# Side-chain swaps in a nanobody against CutA

The starting nanobody covered one face of a helix in CutA, a divalent-cation tolerance protein from Pseudomonadota, along with adjoining strands and part of the C-terminal tail. All structures and binding changes described here came from computation, not from experiment.

Target sequence: MAVIAVLTNLPDSETAFNLAREVVHLRLAACANVLAPATSFYRWEGREEQATEVPVLIKSTPECYVRLESAIRKLHPYSLPEIIAWPLEGSPAYLRWVEQECQPEGAAVPKP

Starting nanobody: EVQLVESGGGLVQAGGSLRLSCVASGITDGIYHAAWYRQPPGNERDWVATIINRWPFEADSVKGRFTVSRDNAKNTLYLQMNSLEPEDTATYYCWDIDREIWGQGTLVTVSS

Co-folded model of the target and the binder:
């Protein structure tokens, strides 16, 4: 039984809500939490920058990750979207629920 | 001109081991997010394993017997298959998640 978290940051709540709705609708995630706005500090091409972003925390599976990353890239307004992932541990009942709700058959894997 | 080439398949007796390799050519920065799939004769392609950077995940049906890994220095993804069973007979394909490309496949036949 394996579950992963995937985090992406969107420029506003509207894009975050749309992304969260879609990845759950496609069954590429069991849950997507749209979190409170964050202040992001980063360097870009030698300049220090700051932006307000809306984090979306996605609970999914390694099998679904194949299609989930592609879906996020298509829905995300940035040309270089933040997409980071890590394994989750947690209560067995919750992790089983996540695994059951993620149905990769609903999104086709590209044929060779 | 990026291509993935699988190798290491062949005929093996039940209980044996094989190590599959998937080598990426035409790249210099490695394979980071990737998956193995297999297609048993007359069946659809099944998920076997996903690697997200250094985090390996294997399907429940092969967990404990198969291990996915990668070697950045060689632009290579591996699938170590131990305790092989006749139901593991399939053509095995690697998939580069970031680049969205398939390899051509390598046939594994497990005899009883």
């Amino acid at each position: 039984m394996a579950v992963i978290a995937v985090l992406t940051n969107l420029p506003d709540s509207e894009t975050a809500f749309n992304l969260a709705r879609e990845v759950v609708h496609l069954r590429l995630a069991a849950c997507a939490n749209v979190l409170a706005p964050a202040t992001s500090f980063y360097r870009w091409e030698g300049r220090e920058e700051q932006a307000t972003e809306v984090p979306v925390l996605i609970k999914s599976t390694p099998e679904c990750y194949v299609r989930l990353e592609s879906a996020i890239r298509k829905l995300h307004p940035y040309s270089l979207p933040e997409i980071i992932a890590w394994p989750l541990e947690g209560s067995p009942a919750y992790l089983r629920w996540v695994e059951q709700e993620c149905q990769p058959e609903g999104a086709a894997v590209p044929k060779p | 001109e990026v291509q993935l080439v699988e190798s290491g398949g062949g005929l093996v007796q039940a209980g044996g081991s094989l190590r599959l390799s998937c080598v990426a050519s035409g790249i210099t920065d490695g394979i980071y997010h990737a998956a193995w799939y297999r297609q048993p004769p007359g069946n659809e392609r099944d998920w076997v394993a996903t690697i997200i950077n250094r985090w390996p995940f294997e399907a429940d049906s092969v967990k404990g017997r198969f291990t996915v890994s990668r070697d950045n220095a060689k632009n290579t993804l591996y699938l170590q298959m131990n305790s092989l069973e006749p139901e593991d007979t399939a053509t095995y394909y690697c998939w580069d998640i970031d680049r969205e490309i398939w390899g051509q496949g390598t046939l594994v036949t497990v005899s009883s």

Residues are numbered sequentially along each chain, not by an antibody scheme. Each variant was made from the best design so far, called the parent, and every swap was in the nanobody.

## D98E

D98, in CDR3, lay near the like charge of target E69. Lengthening it to glutamate was expected to improve binding, and this variant became the parent. E98 remained near E69, so its own contacts did not explain the gain.

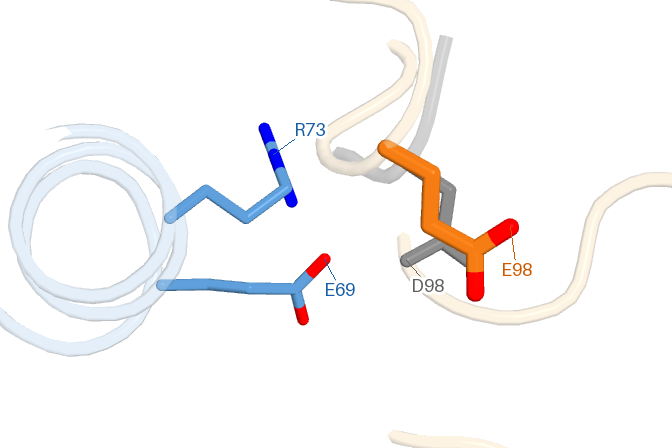
D98E near target E69 and R73, with the old side chain gray, the new one orange and target residues blue. Throughout, dashed lines are the polar contacts of just the one model drawn; only those that persist from model to model count as bonds in the text.

## W55M, P56L and I97P

In CDR2, W55 rested on target P87, while P56 had no steady contact. CDR3's I97 lay against target Y65, V66 and E69, its backbone hydrogen-bonded to R73. The three swaps brought a large loss of predicted affinity. M55 spread over target A85, W86 and P87, but P97 lost Y65 and the backbone bond, and nanobody E100 lost its salt bridge to target R73.

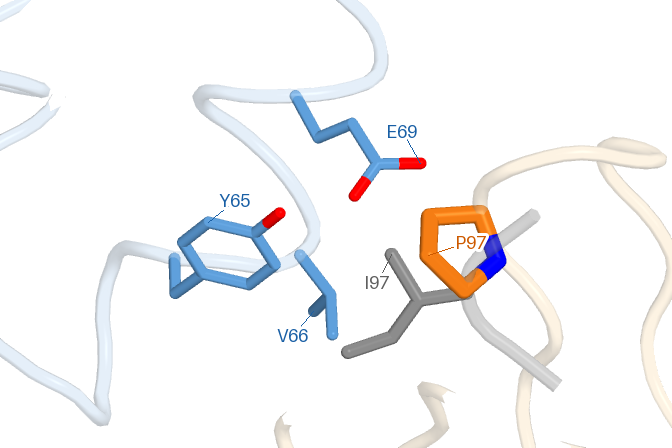
I97P beside target Y65, V66 and E69.

## W95Y and I97Y

Tyrosines replaced W95, which touched V109 in the target's tail, and I97 on the helix. The variant showed sharply reduced binding in the prediction. No reliable pose emerged, leaving neither swap individually accountable.

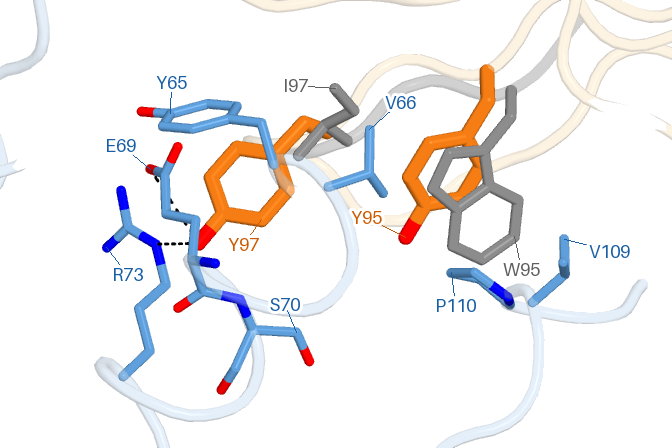
W95Y and I97Y with target Y65, V66, E69, V109 and P110.

## T50W, I52M and I97R

T50 touched target P62 and hydrogen-bonded to its backbone, I52 leaned on target Y65, and I97 covered the helix. With all three replaced, the computed binding outlook was strongly negative. The nanobody could not be placed confidently, perhaps because the larger side chains crowded the helix.

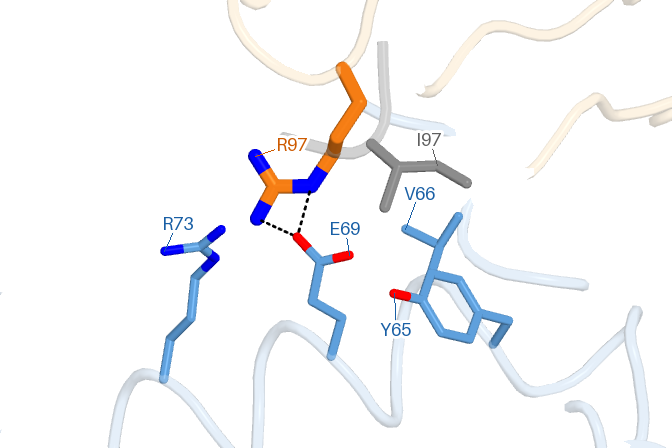
I97R near target Y65, V66, E69 and R73.

## I97Q and E100D

I97 supplied a nonpolar contact with the helix, while E100 hydrogen-bonded to target S70 and paired with R73. After both swaps, the modelled interface was plausibly far less stable. No dependable pose was found; glutamine's polarity or aspartate's shorter reach may have contributed.

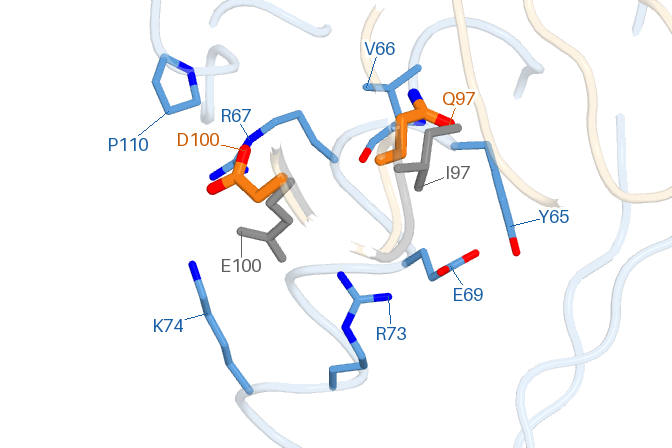
I97Q and E100D laid onto the parent's pose, near target Y65, V66, E69 and R73.

## H33L and I97V

H33, in CDR1, lay against target Y65 and hydrogen-bonded to both Y65 and E69, which I97 also touched. These two swaps were expected to weaken binding greatly. Leucine, whose side chain cannot hydrogen-bond, kept no steady contact. V97 held only target V66 and E69, and the salt bridge from nanobody E100 disappeared.

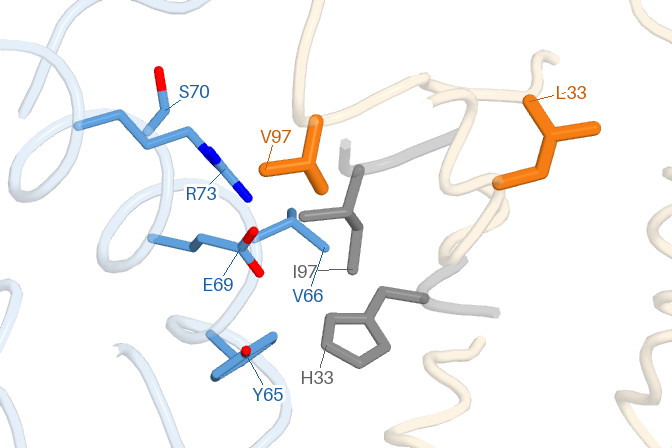
H33L and I97V beside target Y65, V66 and E69.

## T50W and E98H

T50 bonded to the backbone of target P62, and E98 sat near target E69. Replacing both produced a steep fall in predicted affinity. As with the earlier T50W combination, no credible pose formed, suggesting too little room for tryptophan, although that swap was never isolated.

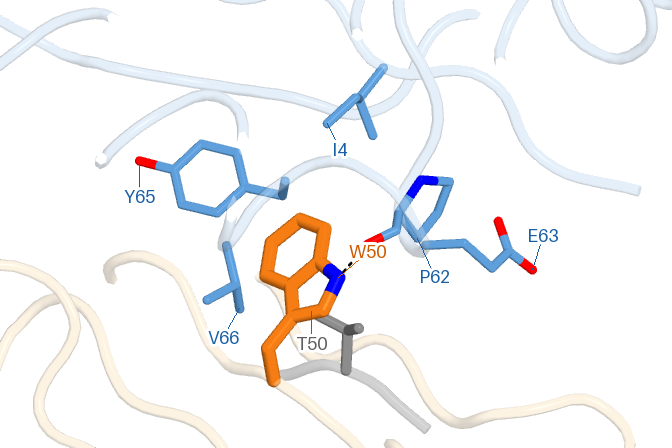
T50W near target P62, E63, Y65 and V66.

## I97Y and E98V

I97 rested on the helix, next to E98 and its like-charge approach to target E69. The double variant showed much poorer predicted binding. Its placement was uncertain, and any benefit from removing the charge may have been outweighed by tyrosine's bulk.

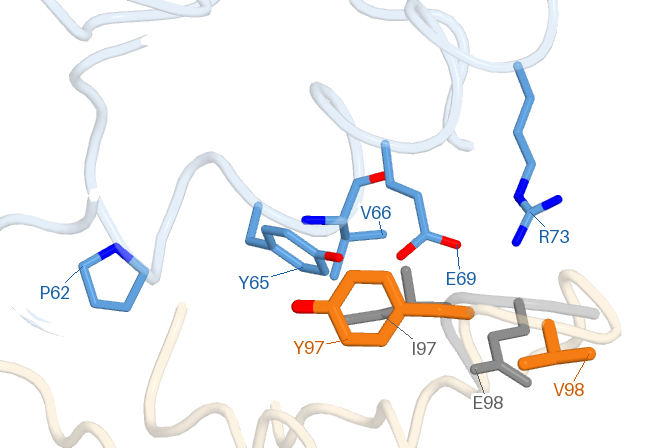
I97Y and E98V with target Y65, V66, E69 and R73.

## I97V

This swap alone removed one carbon from the side chain spanning target Y65, V66 and E69. The computed binding outlook was negative. Valine lost Y65 and the backbone bond to target R73, probably through its shorter reach. The loss was milder than with H33L added, implying that leucine at 33 carried its own cost.

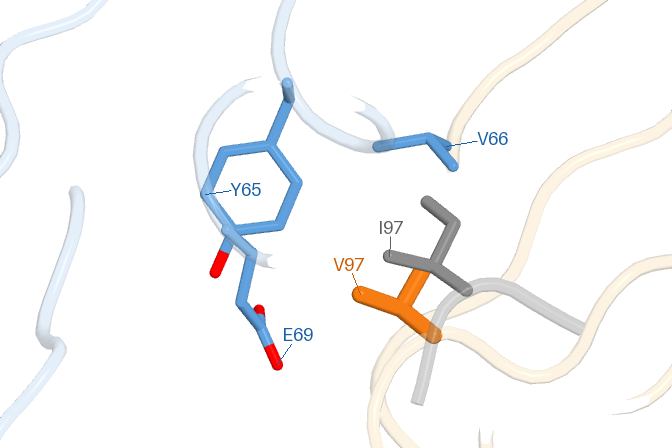
I97V against target Y65, V66 and E69.

## I52L, F57L and E98P

I52 touched target Y65, F57 covered target A2, I4, P62 and P87, and E98 lay near target E69. The modelled interface after these swaps was plausibly less stable. L52 kept Y65, but L57 reached only P62, and P98 merely grazed the helix. Nanobody H33 and T50 also lost hydrogen bonds, so the cost may have been spread across several sites.

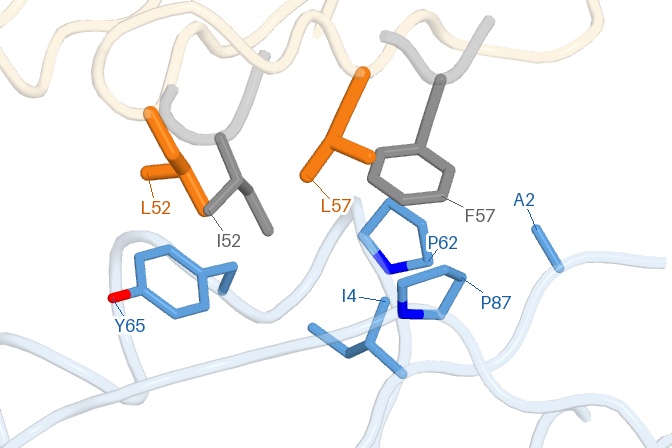
I52L and F57L with target A2, I4, P62, Y65 and P87.

## F57W, W95Y and I97L

F57 covered the nonpolar patch around target P62, W95 met the tail, and I97 met the helix. Together, these chemically conservative swaps were expected to weaken binding severely. No trustworthy pose remained to show which mattered.

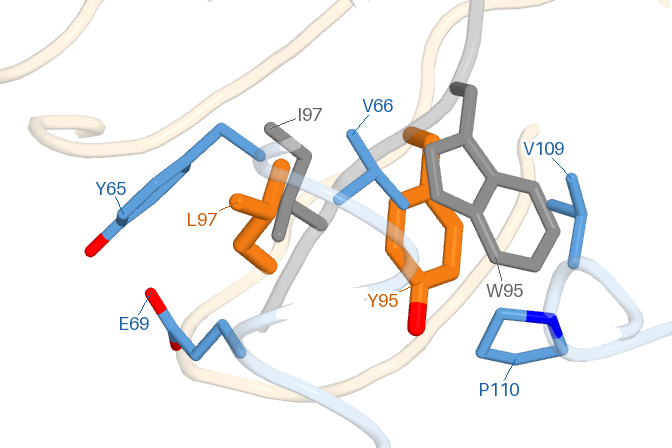
W95Y and I97L near target Y65, V66, E69 and V109.

## I97P

Proline alone replaced the isoleucine lying on target Y65, V66 and E69. The result was a large predicted affinity loss. P97 kept V66 and E69, but neither it nor nanobody E100 retained a bond to target R73. The rigid ring may have reshaped CDR3, and this swap could account for the earlier loss alongside W55M and P56L.

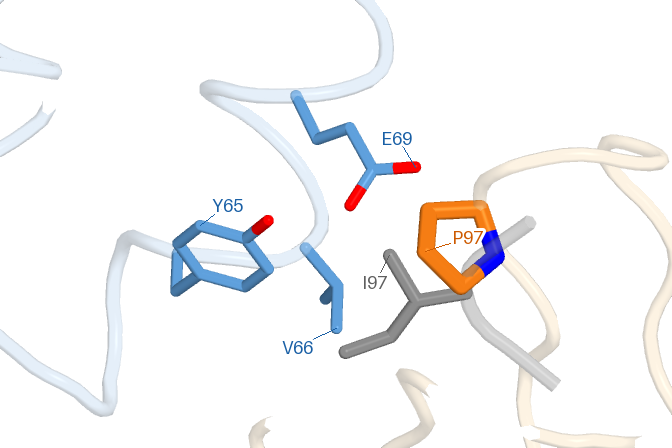
I97P alone, with target Y65, V66 and E69.

## I52W and E100Y

I52 touched target Y65, and E100 bonded to target S70 and R73. The variant with aromatics at both sites showed greatly reduced binding in the model. The pose shifted: W52 spread across target I4, P62, Y65, A85 and W86, while Y100 bonded to target R67. Nanobody H33 lost its hydrogen bonds, which the added packing apparently did not offset.

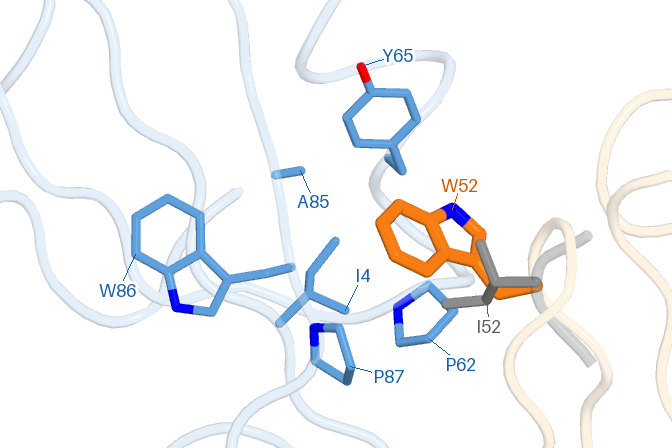
I52W with the old binder laid onto the new pose, near target I4, P62, Y65, A85 and W86.

## F57V and E98N

F57 spanned target A2, I4, P62 and P87, while E98 neighboured target E69. With both replaced, the predicted binding outlook was strongly negative. No convincing pose resulted; valine was possibly too small to cover the patch.

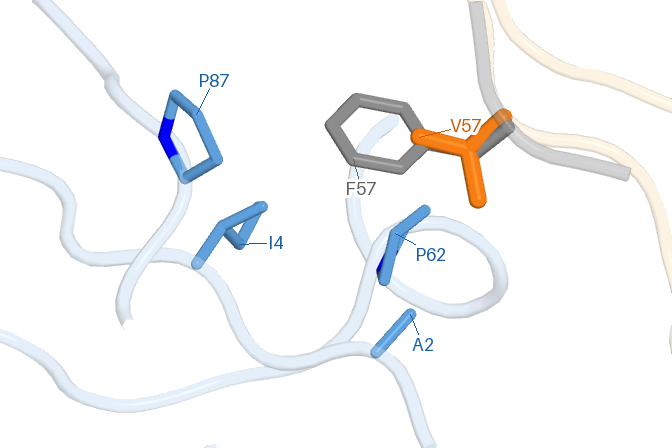
F57V near target A2, I4, P62 and P87.

## H33N, I97P and I101Y

H33 bonded to target Y65 and E69, I97 lay on the helix, and I101 had no steady contact. After these swaps, the modelled interface was plausibly more stable, and the variant became the parent. N33 preserved both hydrogen bonds. P97 touched target V66, E69 and now S70, to which its backbone also bonded, although nanobody E100 again lost its salt bridge. Y101 made no lasting contact. Since proline alone had fared poorly, it appeared to need one or both accompanying swaps.

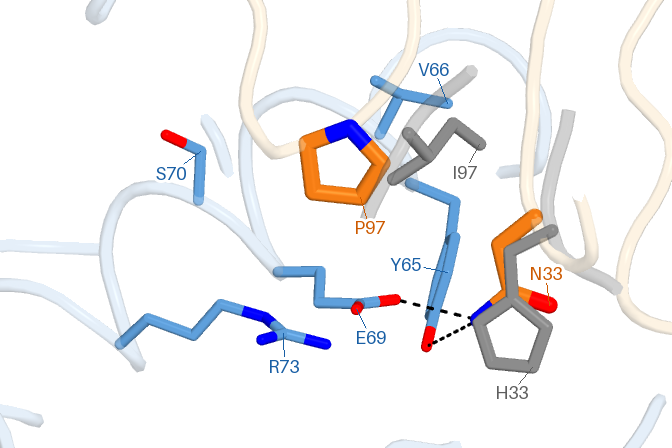
H33N and I97P with target Y65, V66, E69 and S70.

## F57D

In the new parent, F57 rested on target A2 and P62. Aspartate here was expected to weaken binding greatly. D57 retained only P62, and a small, charged group probably suited this nonpolar patch poorly.

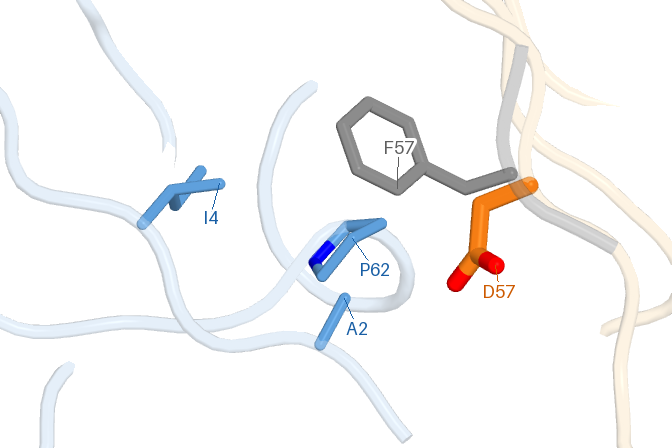
F57D beside target A2, I4 and P62.

## W55M and P56L

W55 now touched target W86 and P87, while P56 still had no steady contact. Swapping both gave a predicted affinity gain, making this variant the parent. M55 touched only P87, L56 stayed free, and nanobody F57 regained target I4, while I52 and W95 lost contacts. The contacts offered no clear explanation, though removing proline may have let CDR2 settle differently.

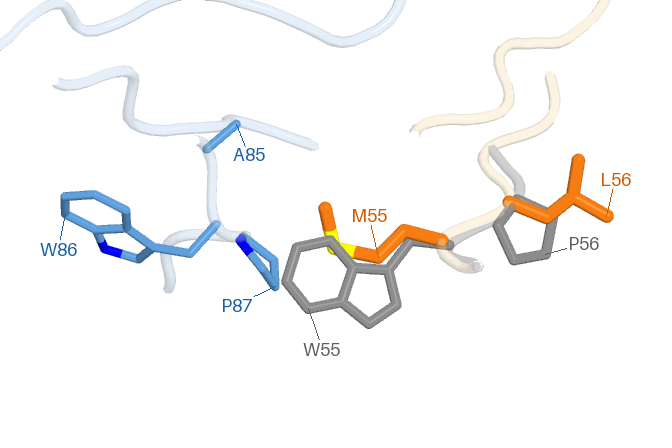
W55M and P56L near target A85, W86 and P87.

## I52L, W95E and P97N

I52 touched target Y65, W95 only brushed target V66 and R67, and P97 sat on target V66, E69 and S70. The triple variant showed much weaker predicted binding. L52 kept Y65, E95 formed a salt bridge with R67, and N97 hydrogen-bonded to E69. These polar gains apparently failed to replace proline's contacts with V66 and S70.

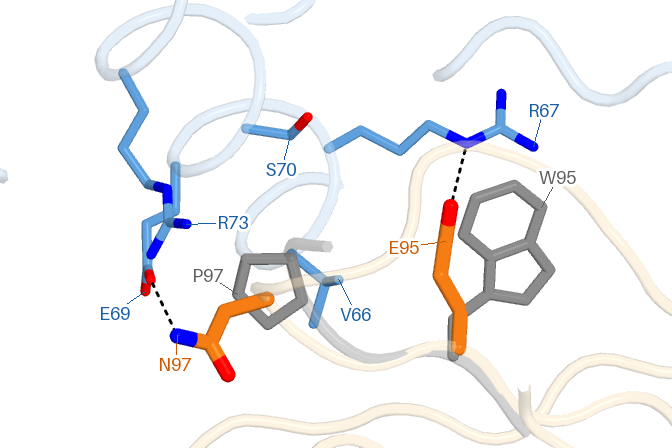
W95E and P97N with target V66, R67, E69 and S70.

## The resulting design

The best design carried H33N, W55M, P56L, I97P, D98E and I101Y. Its predicted binding was far better than the start's, and its interface was modelled with confidence.

Final nanobody: EVQLVESGGGLVQAGGSLRLSCVASGITDGIYNAAWYRQPPGNERDWVATIINRMLFEADSVKGRFTVSRDNAKNTLYLQMNSLEPEDTATYYCWDPEREYWGQGTLVTVSS

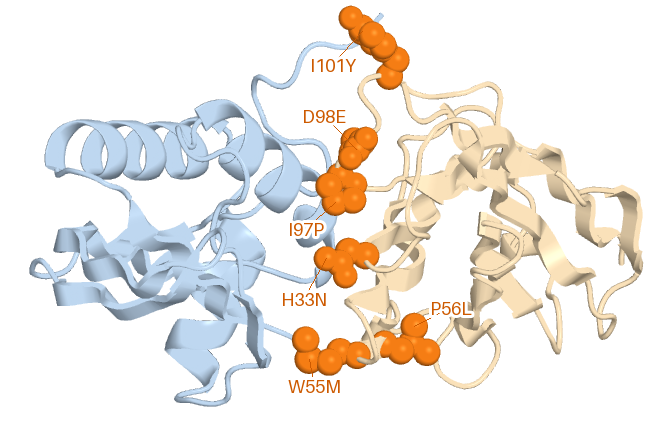
The final complex, with the target pale blue, the nanobody pale orange and changed side chains as orange spheres.

## What the target wants from a binder

The predictions favored close coverage of the target helix from P62 to S70. Nanobody position 33 suited a polar side chain, histidine or asparagine, able to hydrogen-bond to target E69. Position 97 suited a compact nonpolar residue over target V66 and E69: isoleucine originally, or proline once H33N and I101Y accompanied it. Glutamate was preferred to aspartate at 98.

Nanobody T50 bonded to the backbone of target P62, I52 met Y65, and framework Y37 and W47 held the P62–E63 end of the helix. On the adjoining nonpolar surface, the predictions favored phenylalanine at 57 over target A2, I4 and P62, and methionine at 55 on P87, paired with leucine at 56.

They disfavored leucine at 33, aspartate at 57, and valine or unaccompanied proline at 97. Bulky replacements at 50, 52 and 97 and smaller nonpolar ones at 57 also fared poorly, though only combinations tested them. Extra packing or a new salt bridge did not ensure better predicted binding when existing helix contacts were lost.